# Side-chain swaps in a nanobody against a Vagococcus cysteine desulfurase

Target, cysteine desulfurase from *Vagococcus*: MAFEQATSVLGSPVQYKMSPQAKRYTFKDLGFSETKQGNLQFDRALDMTVSKTGPRFKITVAKDLQTLKMGVTTPNGLKQINIYEKEEHAELRQNLEYMLNEMVSRGCFEVIS

Starting nanobody, numbered sequentially: QVQLVESGGGLVQAGGSLRLSCAASGSISYIFLMGWYRQAPGKQREVVATSVSGIITDYADSVKGRFTISRDNDKNTVDLQMNNLKPEDTADYYCRAFITTRGGKSRDYWGQGTQVTVSS

Structure prediction before any mutation:
């Protein structure tokens, strides 16, 4: 995955871009942590548990808050997972949407659809 | 197996109102996105309004404050209330939905379109 001005999760028709109103402290309130390079990273189990065995939702925001990358991956992070291909992933899609909707409502991202 | 059917188009004078409706039917497990797109003669299709998961709404700048999208997840419908219509709103209006079918994949579905003509 590469940093882009707008990006989406594999299989989703919805793109997200950085909000011009985004602030670093809001990302930290939402559970992002700062990397050595100054980027902001979000990494959560998509099944909303503390388990390390399920798919993970990951976001990295560049330190200048102008670009981002995001995806759903295997636990080891090596492979992207398309959660839109199977009916059994419906709860995972709802959890993903819940987290992204909160980030949009807090002014971190904007939707492009 | 999935169909989107639009209704509510027609001829209206500038300043008037129309309400478009779109109903999704068939083997539906989950609808992620529903929205309205339009295409005027000689122009590319553009987004008008979308509803993501029924919570987030997005509008084209040209329609903000005049158009309102509403979605009924129980009926699998999306409506577009269009107020203060202008001649430049004249277009074919299309419903779009991104739908997971029962036992199937998620993909885009499009309606056949409904014509809106706004006379000056």

All structures and binding outcomes here come from computational prediction, not from measurement.

## CDR1, CDR2 and the CDR3 flanks

The first variant, Y30F/S106D, underperformed the starting design in silico. Binder Tyr30 had hydrogen-bonded to target Glu97, while Ser106 had paired backbones with target Tyr84. The variant could not be placed reliably. Either the missing hydroxyl or a new carboxylate near target Glu85 and Glu87 could have been responsible.

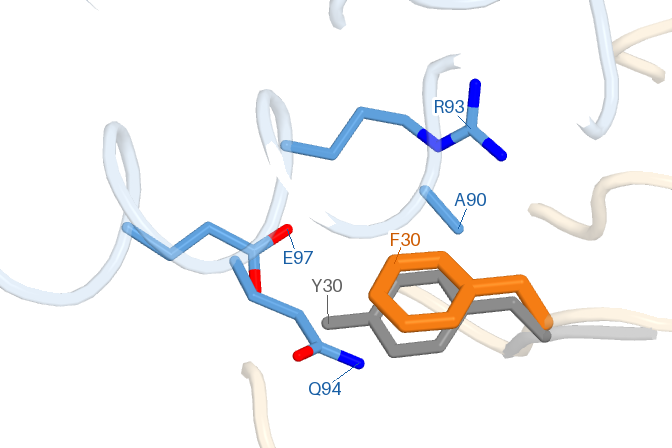
Y30F laid onto the earlier pose near target Arg93 and Glu97, with the old side chain gray, the new one orange and target residues blue. Dashes in these pictures mark polar contacts in a single prediction; a bond that most other predictions lack is treated as absent in the text.

I56Q was computed to be unfavorable. In CDR2, Ile56 had rested against target Asn101, Val104 and Val111, where a helix meets a strand. Glutamine gave no trustworthy pose, probably because a polar amide suits those valines poorly.

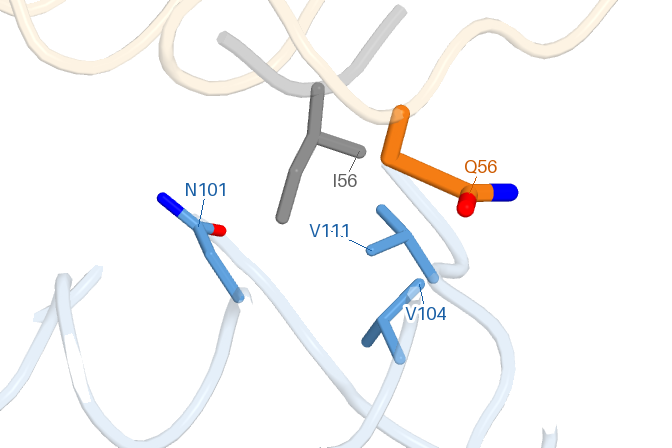
I56Q beside target Asn101, Val104 and Val111.

F32Y/D108T brought a predicted gain and became the template for subsequent swaps. Phe32 in CDR1 had touched target Pro13, Val14, Tyr84 and Glu97. Tyrosine kept Val14 and Glu97 and added a hydrogen bond to target Tyr16, although binder Ser29 stopped leaning on Glu87. Position 108 had no persistent contact either way, making the hydroxyl the likelier contributor, but neither swap was tested alone.

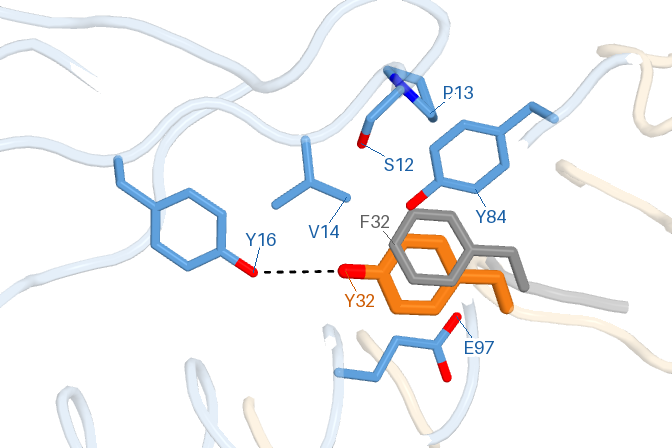
F32Y among target Pro13, Val14, Tyr16, Tyr84 and Glu97.

With I99V came a predicted loss. This CDR3 isoleucine had made no lasting contact with the target, yet trimming it left the pose uncertain. The contacts did not explain this; perhaps it supported the loop's shape.

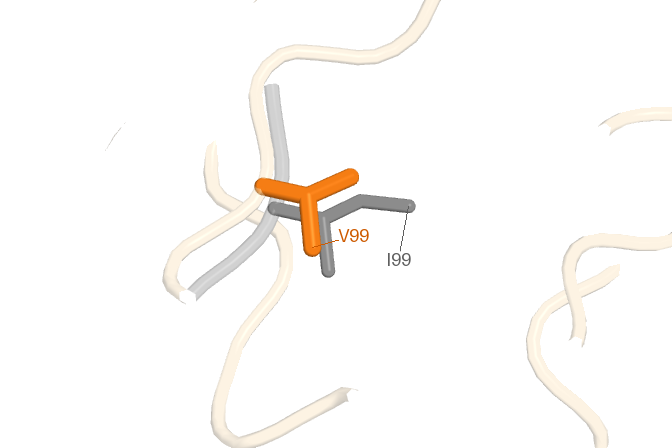
I99V, with no target residue close enough to draw.

D58V/T100S/T101S outperformed the template in silico and replaced it. Binder Asp58 had only grazed target Val111, Ile112 and Ser113, whereas valine settled against Val111, a natural hydrophobic pairing. In CDR3, Ser100 turned threonine's faint contact with target Arg93 into a hydrogen bond, and position 101 stayed uninvolved. Binder Tyr32 also traded Val14 and Glu97 for packing and a hydrogen bond with Arg93, while Ser53 drew against Glu97. No single swap could be credited.

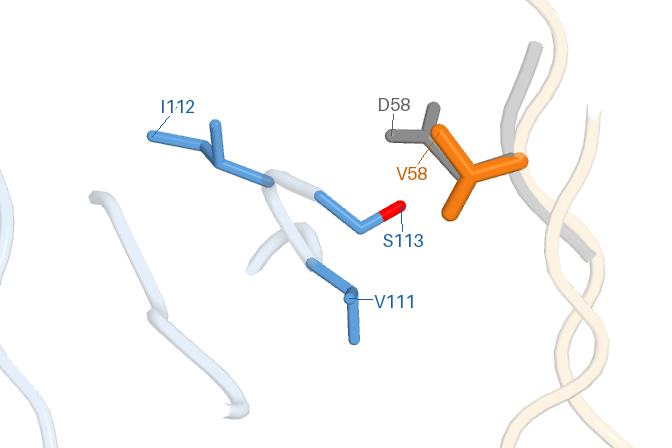
D58V beside target Val111, Ile112 and Ser113.

## Around the target's Arg93 and Glu97

Y30L produced a large predicted loss. The template's Tyr30 both lay against helical Glu97 and hydrogen-bonded to it; with leucine, no dependable complex emerged. This lone swap suggested that the site needed tyrosine's reach, ring or hydroxyl, and that a hydrophobic side chain was not enough.

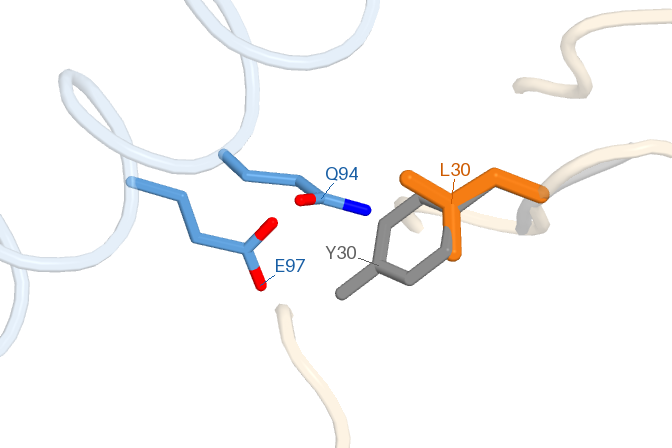
Y30L near target Gln94 and Glu97.

Y32V/S100N/T108R was computed to be strongly unfavorable. Binder Tyr32 had bridged target Tyr84 and Arg93, Ser100 had hydrogen-bonded to Arg93, and Thr108 had brushed Pro13. The variant had no credible placement. Changing both partners of Arg93 was a plausible cause, though the added arginine could not be excluded.

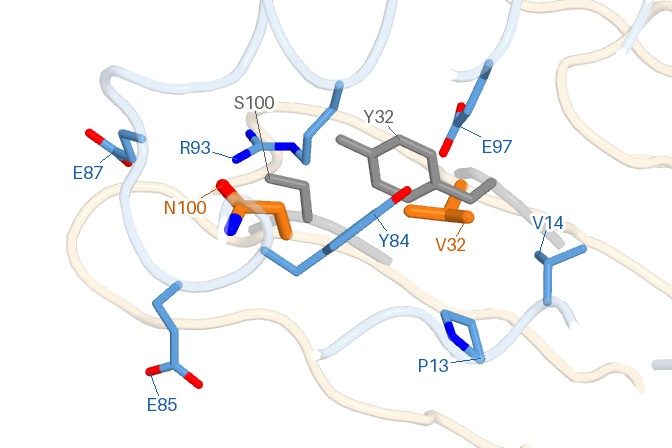
Y32V and S100N near target Tyr84, Glu85, Arg93 and Glu97.

## CDR3 and the acidic surface

G104H underperformed the template in silico. Gly104 in CDR3 had skimmed target Glu85 and Glu87, and histidine found no stable partner. Binder Tyr32 regained Glu97, but Tyr30 and Ser53 lost their packing there, and Phe98 lost target Ser12. The loop may have depended on glycine's backbone freedom.

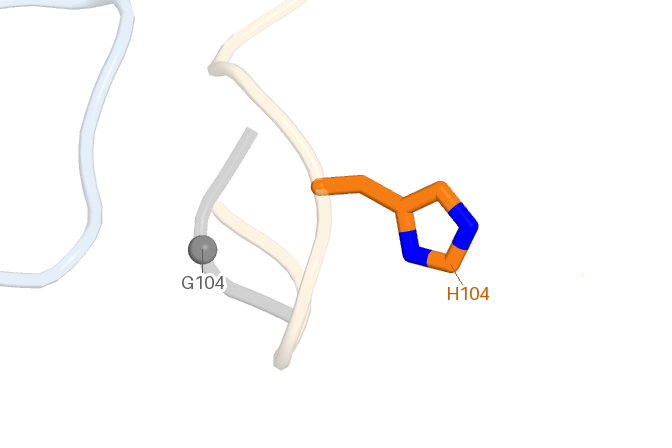
G104H, with the old binder laid onto the new pose and no target residue near enough to show.

For S53D/S106D, the predicted loss was large. Ser53 in CDR2 had hydrogen-bonded to target Glu97 and Asn101, and Ser106 had held the backbone of Tyr84. The resulting pose was unreliable. Both aspartates would sit near target glutamates, so repulsion seemed likely, but their effects could not be separated.

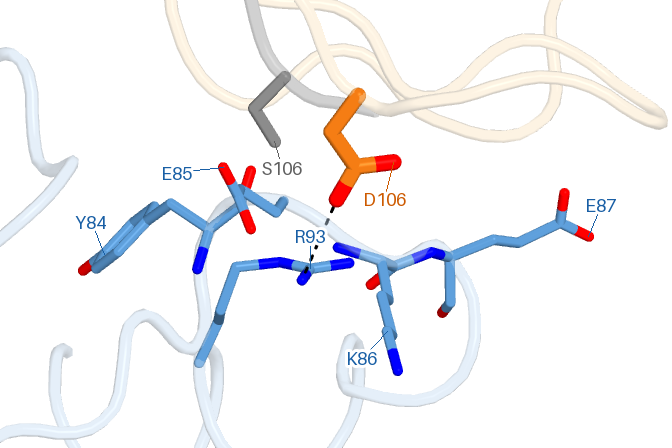
S106D near target Tyr84, Glu85, Glu87 and Arg93.

Y30D/F98W/G104R was computed to be unfavorable. The binder shifted, and Asp30 exchanged tyrosine's hold on target Glu97 for contact with Ala90 and a salt bridge to Arg93. Binder Phe98 had covered Ser12, Pro13 and Tyr84; tryptophan kept Pro13 and hydrogen-bonded to the Tyr84 backbone. Arg104 merely grazed Glu85.

Elsewhere, binder Ser29 engaged Glu87 and Tyr32 reached Pro13. However, the Tyr32–Arg93 and Ser53–Asn101 hydrogen bonds disappeared, as did Ile56's contact with Val104. The new interactions apparently did not repay those lost.

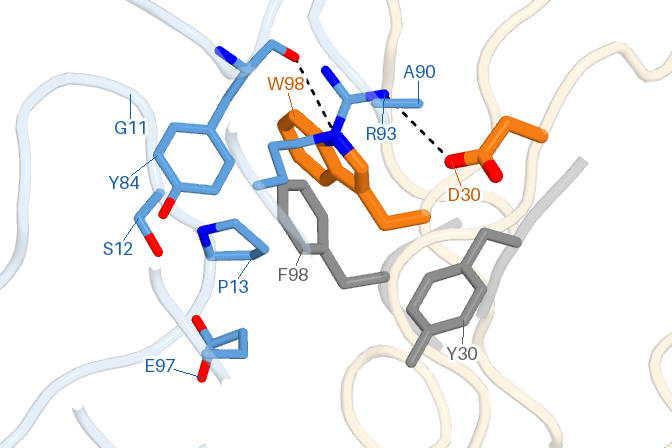
F98W and Y30D with target Pro13, Tyr84, Ala90, Arg93 and Glu97.

S53D/S100N fell far below the template in silico. Asp53 put a negative charge beside target Glu97, where serine had hydrogen-bonded. Asn100 lacked serine's bond to Arg93 and only brushed Tyr84 and Glu85. In the displaced pose, binder Leu33 met Pro13 and Ile55 met target Gln94 and Tyr98, but Tyr30 left Glu97 and Thr50 lost its bond to Ser113. Repulsion fitted both variants containing Asp53, although that swap was never isolated.

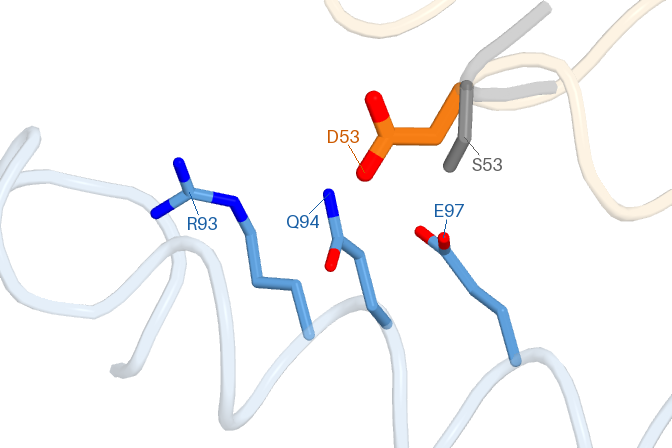
S53D near target Arg93, Gln94 and Glu97, with the old binder laid onto the new pose.

K105W led to a predicted loss. Lysine and tryptophan both lay against target Glu85 from CDR3, while packing with Glu97 passed from binder Ser53 to Tyr32. Such small changes explained little, though lysine's positive charge may have suited this acidic loop even without a salt bridge.

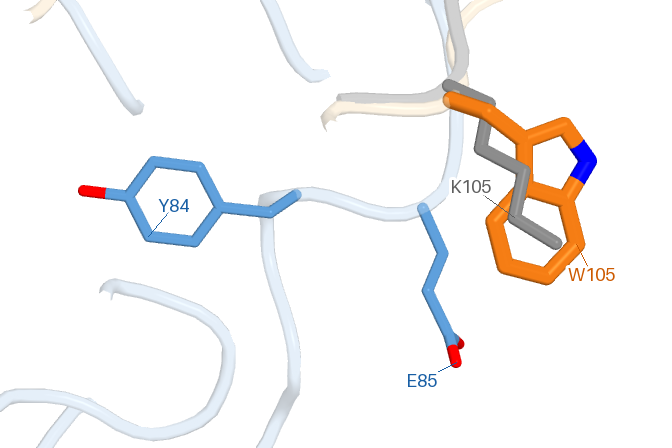
K105W beside target Tyr84 and Glu85.

## The Pro13–Val14 loop and the interface edges

T50K/V52A was computed to be highly unfavorable. In CDR2, Thr50 had hydrogen-bonded to the target's terminal Ser113, and Val52 had nestled against Val14. No convincing pose remained. A long lysine might have crowded one site, or alanine underfilled the other.

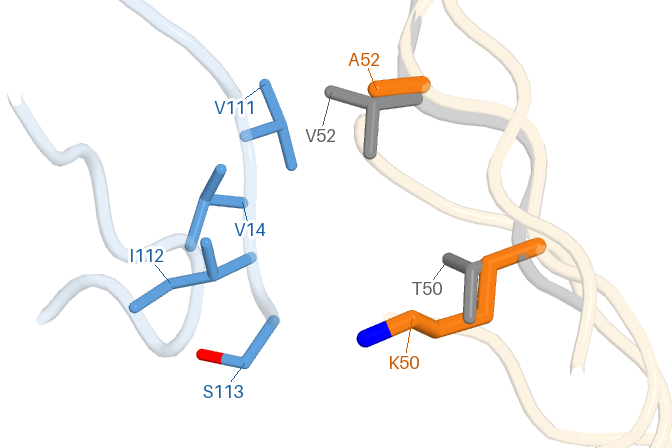
T50K and V52A near target Val14, Val111 and Ser113.

F98Y/G104L also gave a large predicted loss. Binder Phe98 had fitted against target Ser12, Pro13 and Tyr84, with Gly104 just reaching Glu85 and Glu87. The variant's placement was uncertain. The extra hydroxyl may have lacked room, but every variant replacing Gly104 had underperformed, so leucine was suspect too.

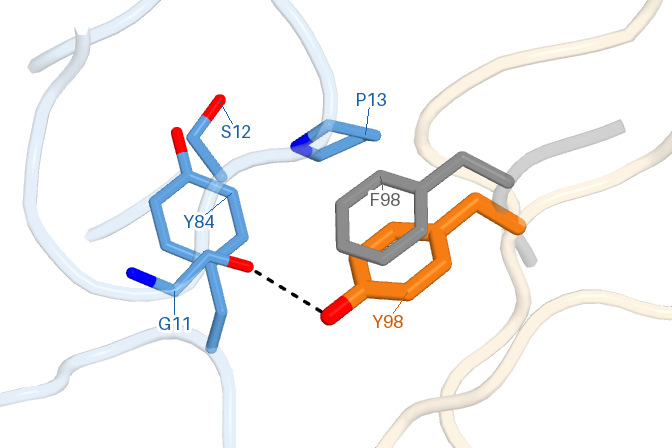
F98Y beside target Gly11, Ser12, Pro13 and Tyr84.

G103I underperformed in silico. The backbone of binder Gly103 had hydrogen-bonded to target Glu87, whereas isoleucine kept no regular contact. A β-branched residue probably disfavored the CDR3 conformation that presented this bond.

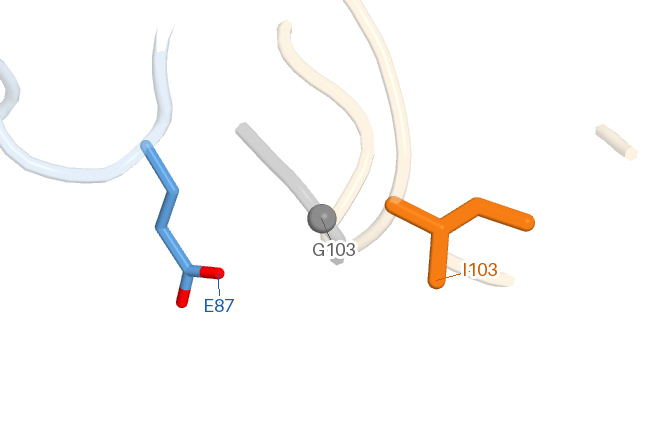
G103I near target Glu87.

G54R yielded a predicted gain and became the template. Neither glycine nor arginine at this CDR2 position touched the target consistently, and binder Ile56 lost its contact with Asn101. The contacts therefore offered no explanation, although longer-range attraction to the target's glutamates was conceivable.

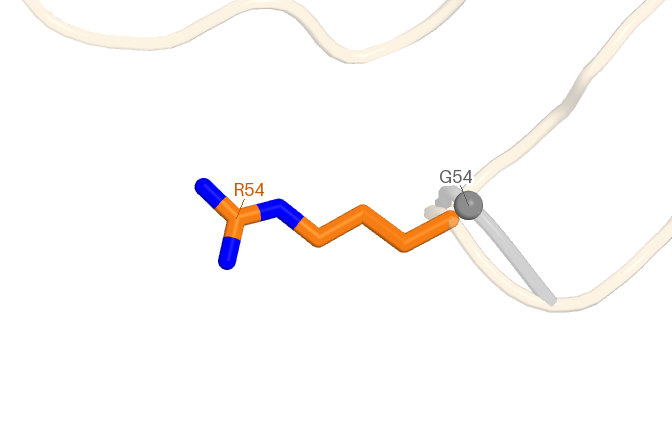
G54R, with no target residue within drawing range.

## The whole interface

The best design carried F32Y/G54R/D58V/T100S/T101S/D108T. It far outperformed the starting nanobody in silico, and its interface was predicted with confidence.

Final sequence: QVQLVESGGGLVQAGGSLRLSCAASGSISYIYLMGWYRQAPGKQREVVATSVSRIITVYADSVKGRFTISRDNDKNTVDLQMNNLKPEDTADYYCRAFISSRGGKSRTYWGQGTQVTVSS

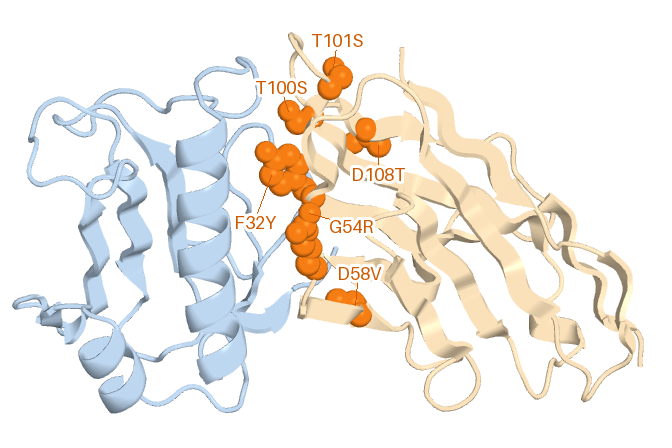
The final complex, with the target pale blue, the binder pale orange and side chains that differ from the start as orange spheres.

Along the target's helix, the predictions favor side chains that can both pack and hydrogen-bond: binder Tyr30 at Glu97, Tyr32 at Arg93 and neighboring Tyr84, and a small, neutral Ser53 between Glu97 and Asn101, with Ile55 also against Asn101. For the patch formed by target Val14, Val104 and Val111, they favor the branched hydrophobics Val52, Ile56 and Val58.

In CDR3, the predictions favor Phe98 over target Ser12, Pro13 and Tyr84, Lys105 beside Glu85, and backbone hydrogen bonds from Gly103 to Glu87 and from Ser106 to Tyr84. Binder Ile99 and Arg54 were preferred without evident contacts. The earlier hydrogen bonds from Thr50 and Ser100 did not persist in the final model, so their importance is less certain.

The predictions disfavor replacing Tyr30, making position 56 polar, and putting bulky side chains on Gly103 or Gly104. On the weaker evidence of combined swaps, they also argue against aspartate at binder positions 53 and 106, close to the target's glutamates.